# Designing a minibinder against a streptococcal DUF1694 protein

The target is a DUF1694 domain-containing protein from Streptococcus.

Target sequence: MENLEKTLMQKATGCQRLDPDQQRKYLETFQERVACQVSIAEAKEATVKDNLPRIITSLQNSYSPLYLKISPSLPNDLQLAYLKIGKEQEIATTIVSDECQHSPFGLILHSDHALNLEDPSIQTYLPQKPSKAESKAKKSFFQKFFGG

Starting minibinder: SYSFFVLLFKEFLRYVGKQDSLEGALRLFRRFLRGLREMGISPNLINIQIQLLTDEEIDEAFDEAEKGVSERRKRVLRRFKREFKRYKERLAQ

All structures here are computed, and every change in binding reflects how a structure prediction model rates the variant's interface, not a measurement.

## The first helix and the start of the chain

The first round pairs Y2D with Y15K, and predicted affinity falls sharply. In the starting design, the binder's Tyr2 lies against the target's Tyr125, Leu126 and Pro127 and makes a backbone hydrogen bond with Thr124. Further along the first helix, Tyr15 meets the target's Phe142 and Phe146 and hydrogen-bonds to the Gly148 backbone. The variant has no reliable pose. Trading either ring for a charge could be responsible.

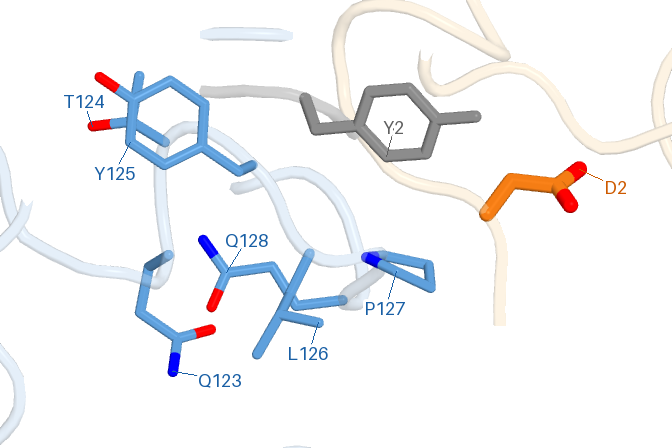
Y2D laid onto the parent's pose near target residues Thr124 to Pro127, with the old side chain gray, the new one orange and the target blue. These views use one predicted model apiece and draw its polar contacts as dashes; some don't hold up in repeat predictions, and the text doesn't count them.

Next comes L8I, which is predicted to be strongly deleterious. The binder's Leu8 nestles against the target's Lys138, Phe141 and Phe142, and with isoleucine the model cannot place the binder with confidence. Both residues are hydrophobic, so shape is the likely issue: isoleucine branches closer to the backbone and suits a helix less well.

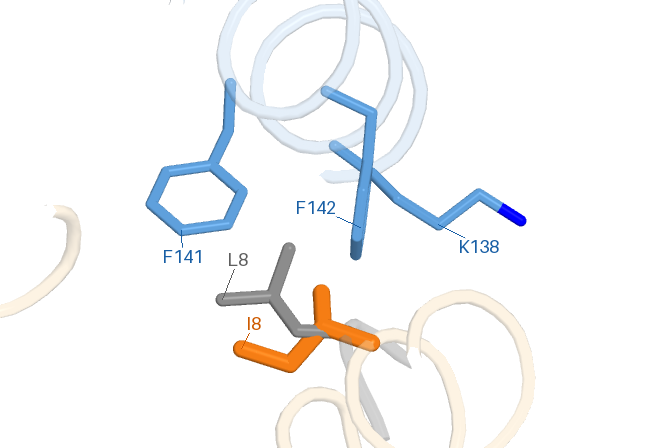
L8I beside the target's Lys138, Phe141 and Phe142.

With S1H and I48D together, the modelled interface deteriorates badly. The binder's Ser1 hydrogen-bonds to the target's Glu134, while Ile48, in the third helix, rests on the target's Ser62, Tyr63 and Tyr125. No dependable pose remains. Burying an aspartate against those rings would be costly, though the histidine may share the blame.

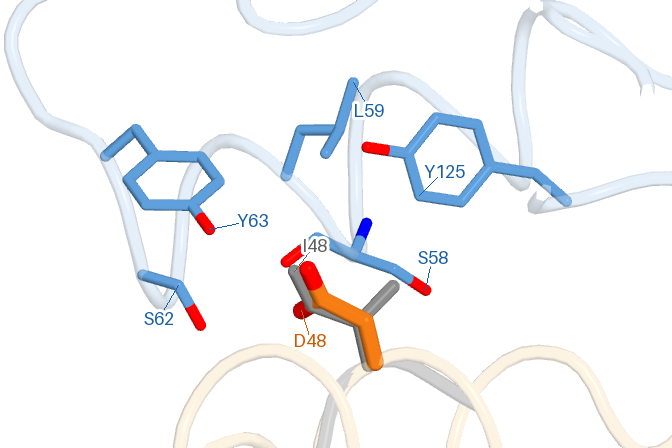
I48D laid onto the parent's pose, with the target's Ser62, Tyr63 and Tyr125.

Round four combines Y2F and A61M, and predicted affinity rises. The binder's Phe2 keeps the tyrosine's backbone hydrogen bond and packing, so the hydroxyl appears dispensable. Position 61, in the fourth helix, has no steady target contact as either residue.

Elsewhere, the binder's Glu57 gains a salt bridge to the target's Arg54, while its Leu45 and Gln49 let go of Thr124 and its Phe4 leaves Lys138. The salt bridge may help, but neither substitution can be credited alone. Both enter the parent sequence, the best design so far and the basis for the next comparison.

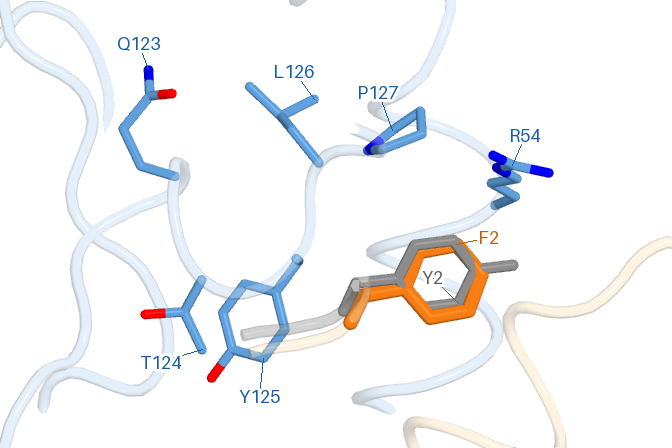
Y2F with the target's Thr124, Tyr125, Leu126 and Pro127.

## Around the third helix

The pair S42K and N44S is predicted to be neutral. The binder's Ser42, in a loop, has no steady partner, and lysine there only grazes the target's Asn116. At binder position 44, asparagine's packing against the target's Ser62 and Tyr63 gives way to a serine hydrogen bond with Tyr63. This may be an even trade, and the parent sequence stays as it is.

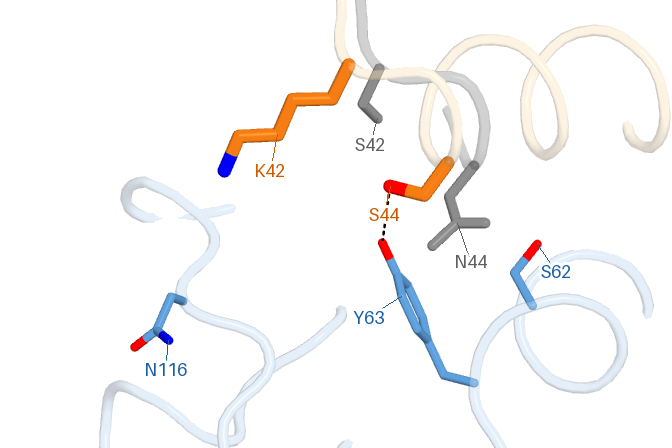
N44S and S42K with the target's Ser62, Tyr63 and Asn116.

For Q51N, predicted affinity is higher. The binder's Gln51 touches the target's Ser58 and Asn61 and hydrogen-bonds to the latter, whereas the shorter asparagine meets only Ser58. The contacts do not explain the gain, although a compact side chain may sit more comfortably against this target helix. Asn51 joins the parent sequence.

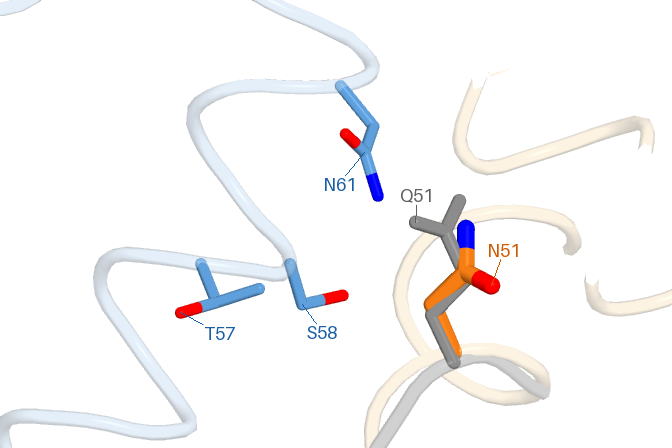
Q51N beside the target's Thr57, Ser58 and Asn61.

## The target's phenylalanines and the Pro127 loop

F12R brings a steep drop in predicted affinity. The binder's Phe12, in the first helix, presses against the target's Phe142 and Phe146, and the arginine variant finds no convincing pose. This oily surface probably offers too little to compensate a charged group for leaving water.

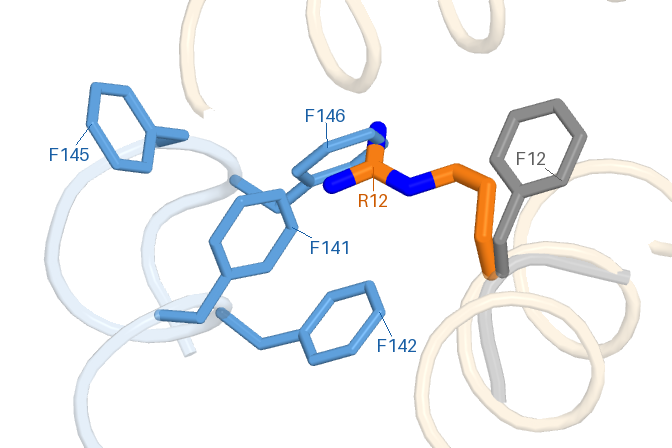
F12R laid onto the parent's pose, with the target's Phe141, Phe142, Phe145 and Phe146.

When F2S is combined with Y15F, the modelled interface is much poorer. The binder's Ser2 merely brushes the target's Thr124 to Pro127 stretch, losing phenylalanine's packing and backbone hydrogen bond. Its Phe15 still meets the target's Phe142 and Phe146 but cannot hydrogen-bond to Gly148.

The binder's Ser3 and Gln49 regain hydrogen bonds to the target backbone, at Gln128 and Thr124, without rescuing the design. As in the first round, positions 2 and 15 change together, so their effects cannot be separated.

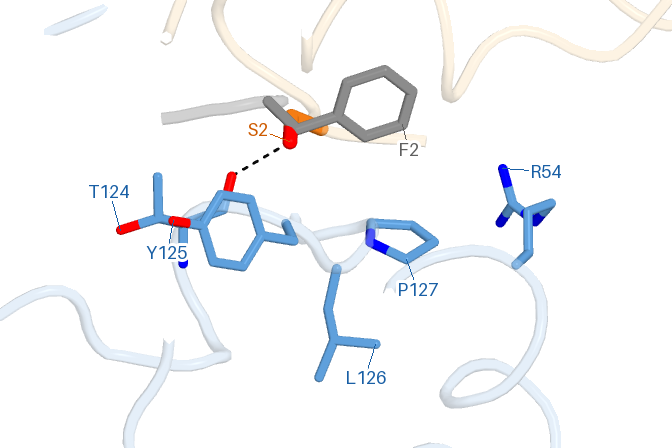
F2S with the target's Thr124, Tyr125, Leu126 and Pro127.

Round nine makes L28D and A92R, and predicted affinity is far lower. The binder's Leu28, in the second helix, leans on the target's Phe146, while Ala92, in the last helix, hardly reaches the target's Asn61. The variant cannot be positioned reliably. Putting a charge against Phe146 is the likelier cause, though the arginine is not tested alone.

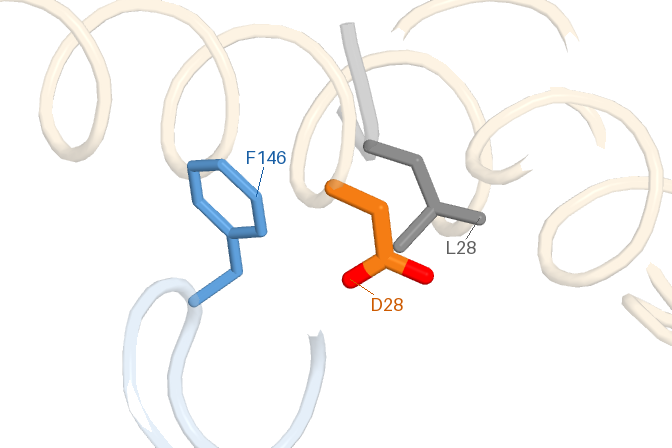
L28D next to the target's Phe146.

## Beside Asn61 and Lys138

With N51E, predicted affinity falls. The binder's Asn51 touches only the target's Ser58, and glutamate adds the packing and hydrogen bond with Asn61 that glutamine once made. Meanwhile, the binder's Glu11 loses contact with the target's Lys138. Both longer residues reach Asn61 and both trail asparagine, which suggests that length matters more here than that hydrogen bond.

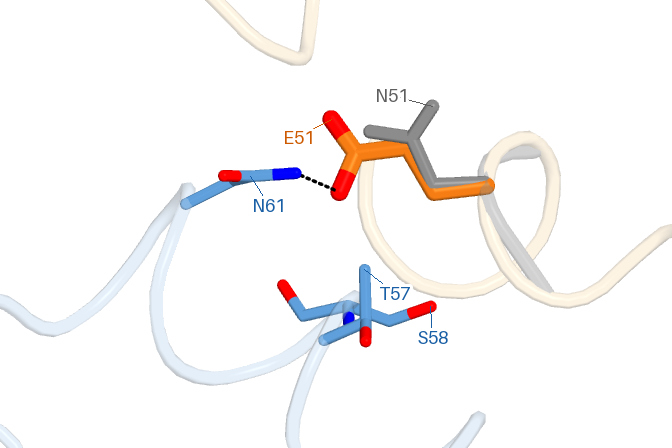
N51E beside the target's Thr57, Ser58 and Asn61.

F4Q and L7D, both in the first helix, are together predicted to be highly deleterious. The binder's Phe4 covers the target's Glu134 and Ala137, but glutamine retains only Glu134. Asp7 keeps leucine's contacts with the target's Pro130 and Lys138 and adds a salt bridge to the lysine.

Elsewhere, the binder's Ser3 picks up the target's Pro130 and its Thr54 slips off Arg54. The lost nonpolar surface plausibly outweighs the new charge pair, and either substitution could contribute.

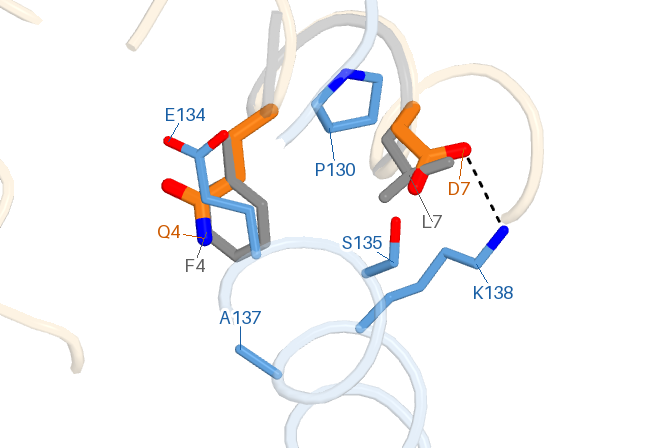
L7D and F4Q with the target's Pro130, Glu134, Ala137 and Lys138.

The modelled interface deteriorates with E11N and N44H. The binder's Asn11 touches the target's Lys138 and Phe142 just as glutamate does, and at binder position 44 the target partner shifts from Ser62 to Tyr63. These contacts offer no clear explanation. Removing a negative charge near Lys138 might matter, as might the bulkier histidine.

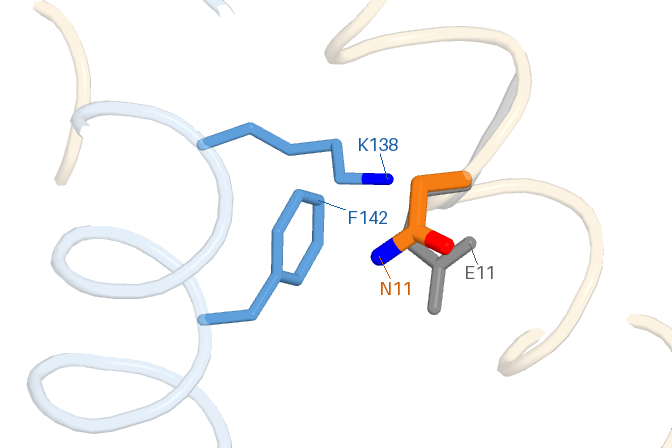
E11N with the target's Lys138 and Phe142.

L7E on its own lowers predicted affinity. The binder's Glu7 stays against the target's Pro130 but exchanges leucine's packing on Lys138 for a salt bridge. The binder's Ser3 and Phe4 gain target contacts nearby, while its Thr54 again leaves the target's Arg54.

Both acids tried at position 7 pair with the lysine, and neither variant matches the parent. A lysine has a long hydrocarbon stem, and covering it with leucine seems to be worth more than pairing with its charged tip.

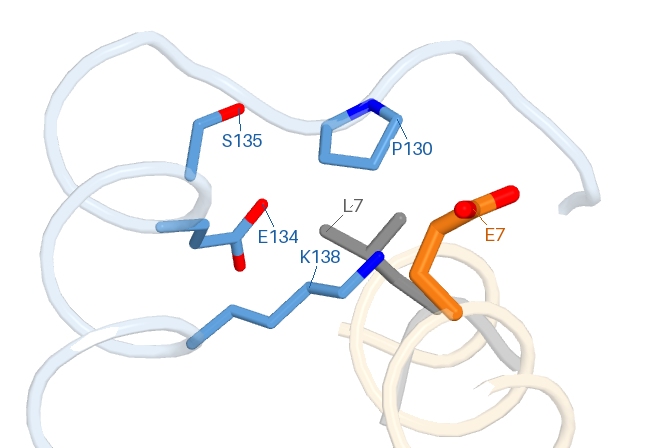
L7E with the target's Pro130, Glu134, Ser135 and Lys138.

## The second helix

G35F is predicted to be severely deleterious. The binder's Gly35 makes only glancing contact with the target's Phe141 and Phe145, and the phenylalanine variant yields no trustworthy pose. What looks like a gap to fill may be clearance that the target's rings need.

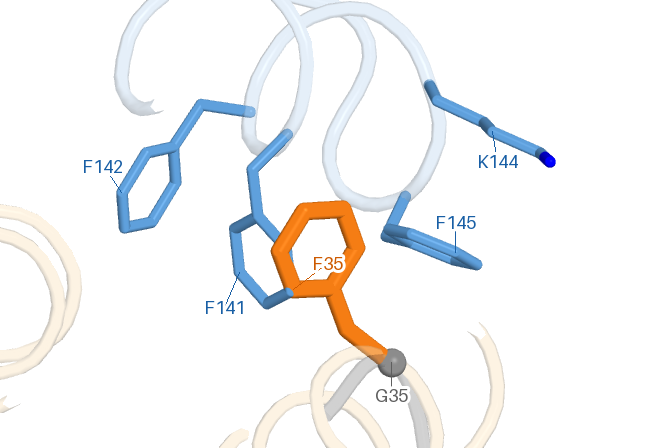
G35F laid onto the parent's pose, with the target's Phe141, Phe142 and Phe145.

For L28H, predicted affinity is lower. Like leucine, the binder's His28 rests on the target's Phe146, and its Ser3 gains contact with the target's Pro130. Histidine is more polar than leucine, so this result and the earlier aspartate variant both suggest that Phe146 prefers a nonpolar neighbor.

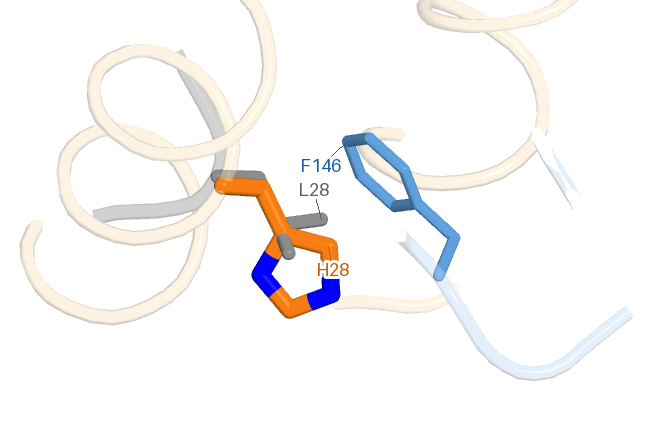
L28H next to the target's Phe146.

## What this target wants

The best design carries Y2F, Q51N and A61M. Its predicted affinity is far higher than that of the starting design, and its interface is modelled with confidence.

Final sequence: SFSFFVLLFKEFLRYVGKQDSLEGALRLFRRFLRGLREMGISPNLINIQINLLTDEEIDEMFDEAEKGVSERRKRVLRRFKREFKRYKERLAQ

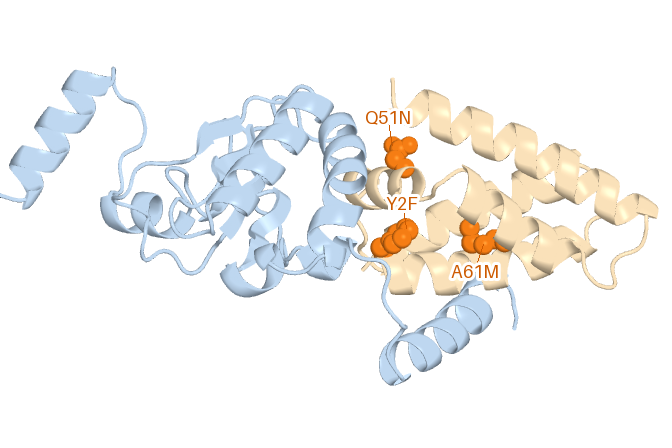
The final complex, with the target pale blue, the binder pale orange and the side chains that differ from the start as orange spheres.

The predictions favor a hydrophobic surface around the target's Phe141, Phe142 and Phe146. On the binder, that means leucine at 8 and 28, phenylalanine at 12, and room at 35, where glycine fares far better than phenylalanine. The binder's Phe32, Leu36 and Met39 also line this patch, though they are untested. Beside it, the target's Pro130 and Lys138 are better served by Leu7 than by an acid.

Against the target's Tyr125 and Pro127, the predictions point to an aromatic ring at binder position 2. The binder's Phe4, Glu11, Tyr15 and Ile48 also look worth keeping, although the evidence for all of these comes from paired substitutions.

Along the target helix running from Arg54 to Ser62, the short, neutral Asn51 is preferred to glutamine or glutamate. The binder's Leu52 packs against this helix and its Glu57 pairs with Arg54, but neither is varied directly.

The main things to avoid are charged or polar residues on the nonpolar contacts, isoleucine at position 8 and bulk at position 35. In these models, an extra hydrogen bond or salt bridge does not by itself make a better design.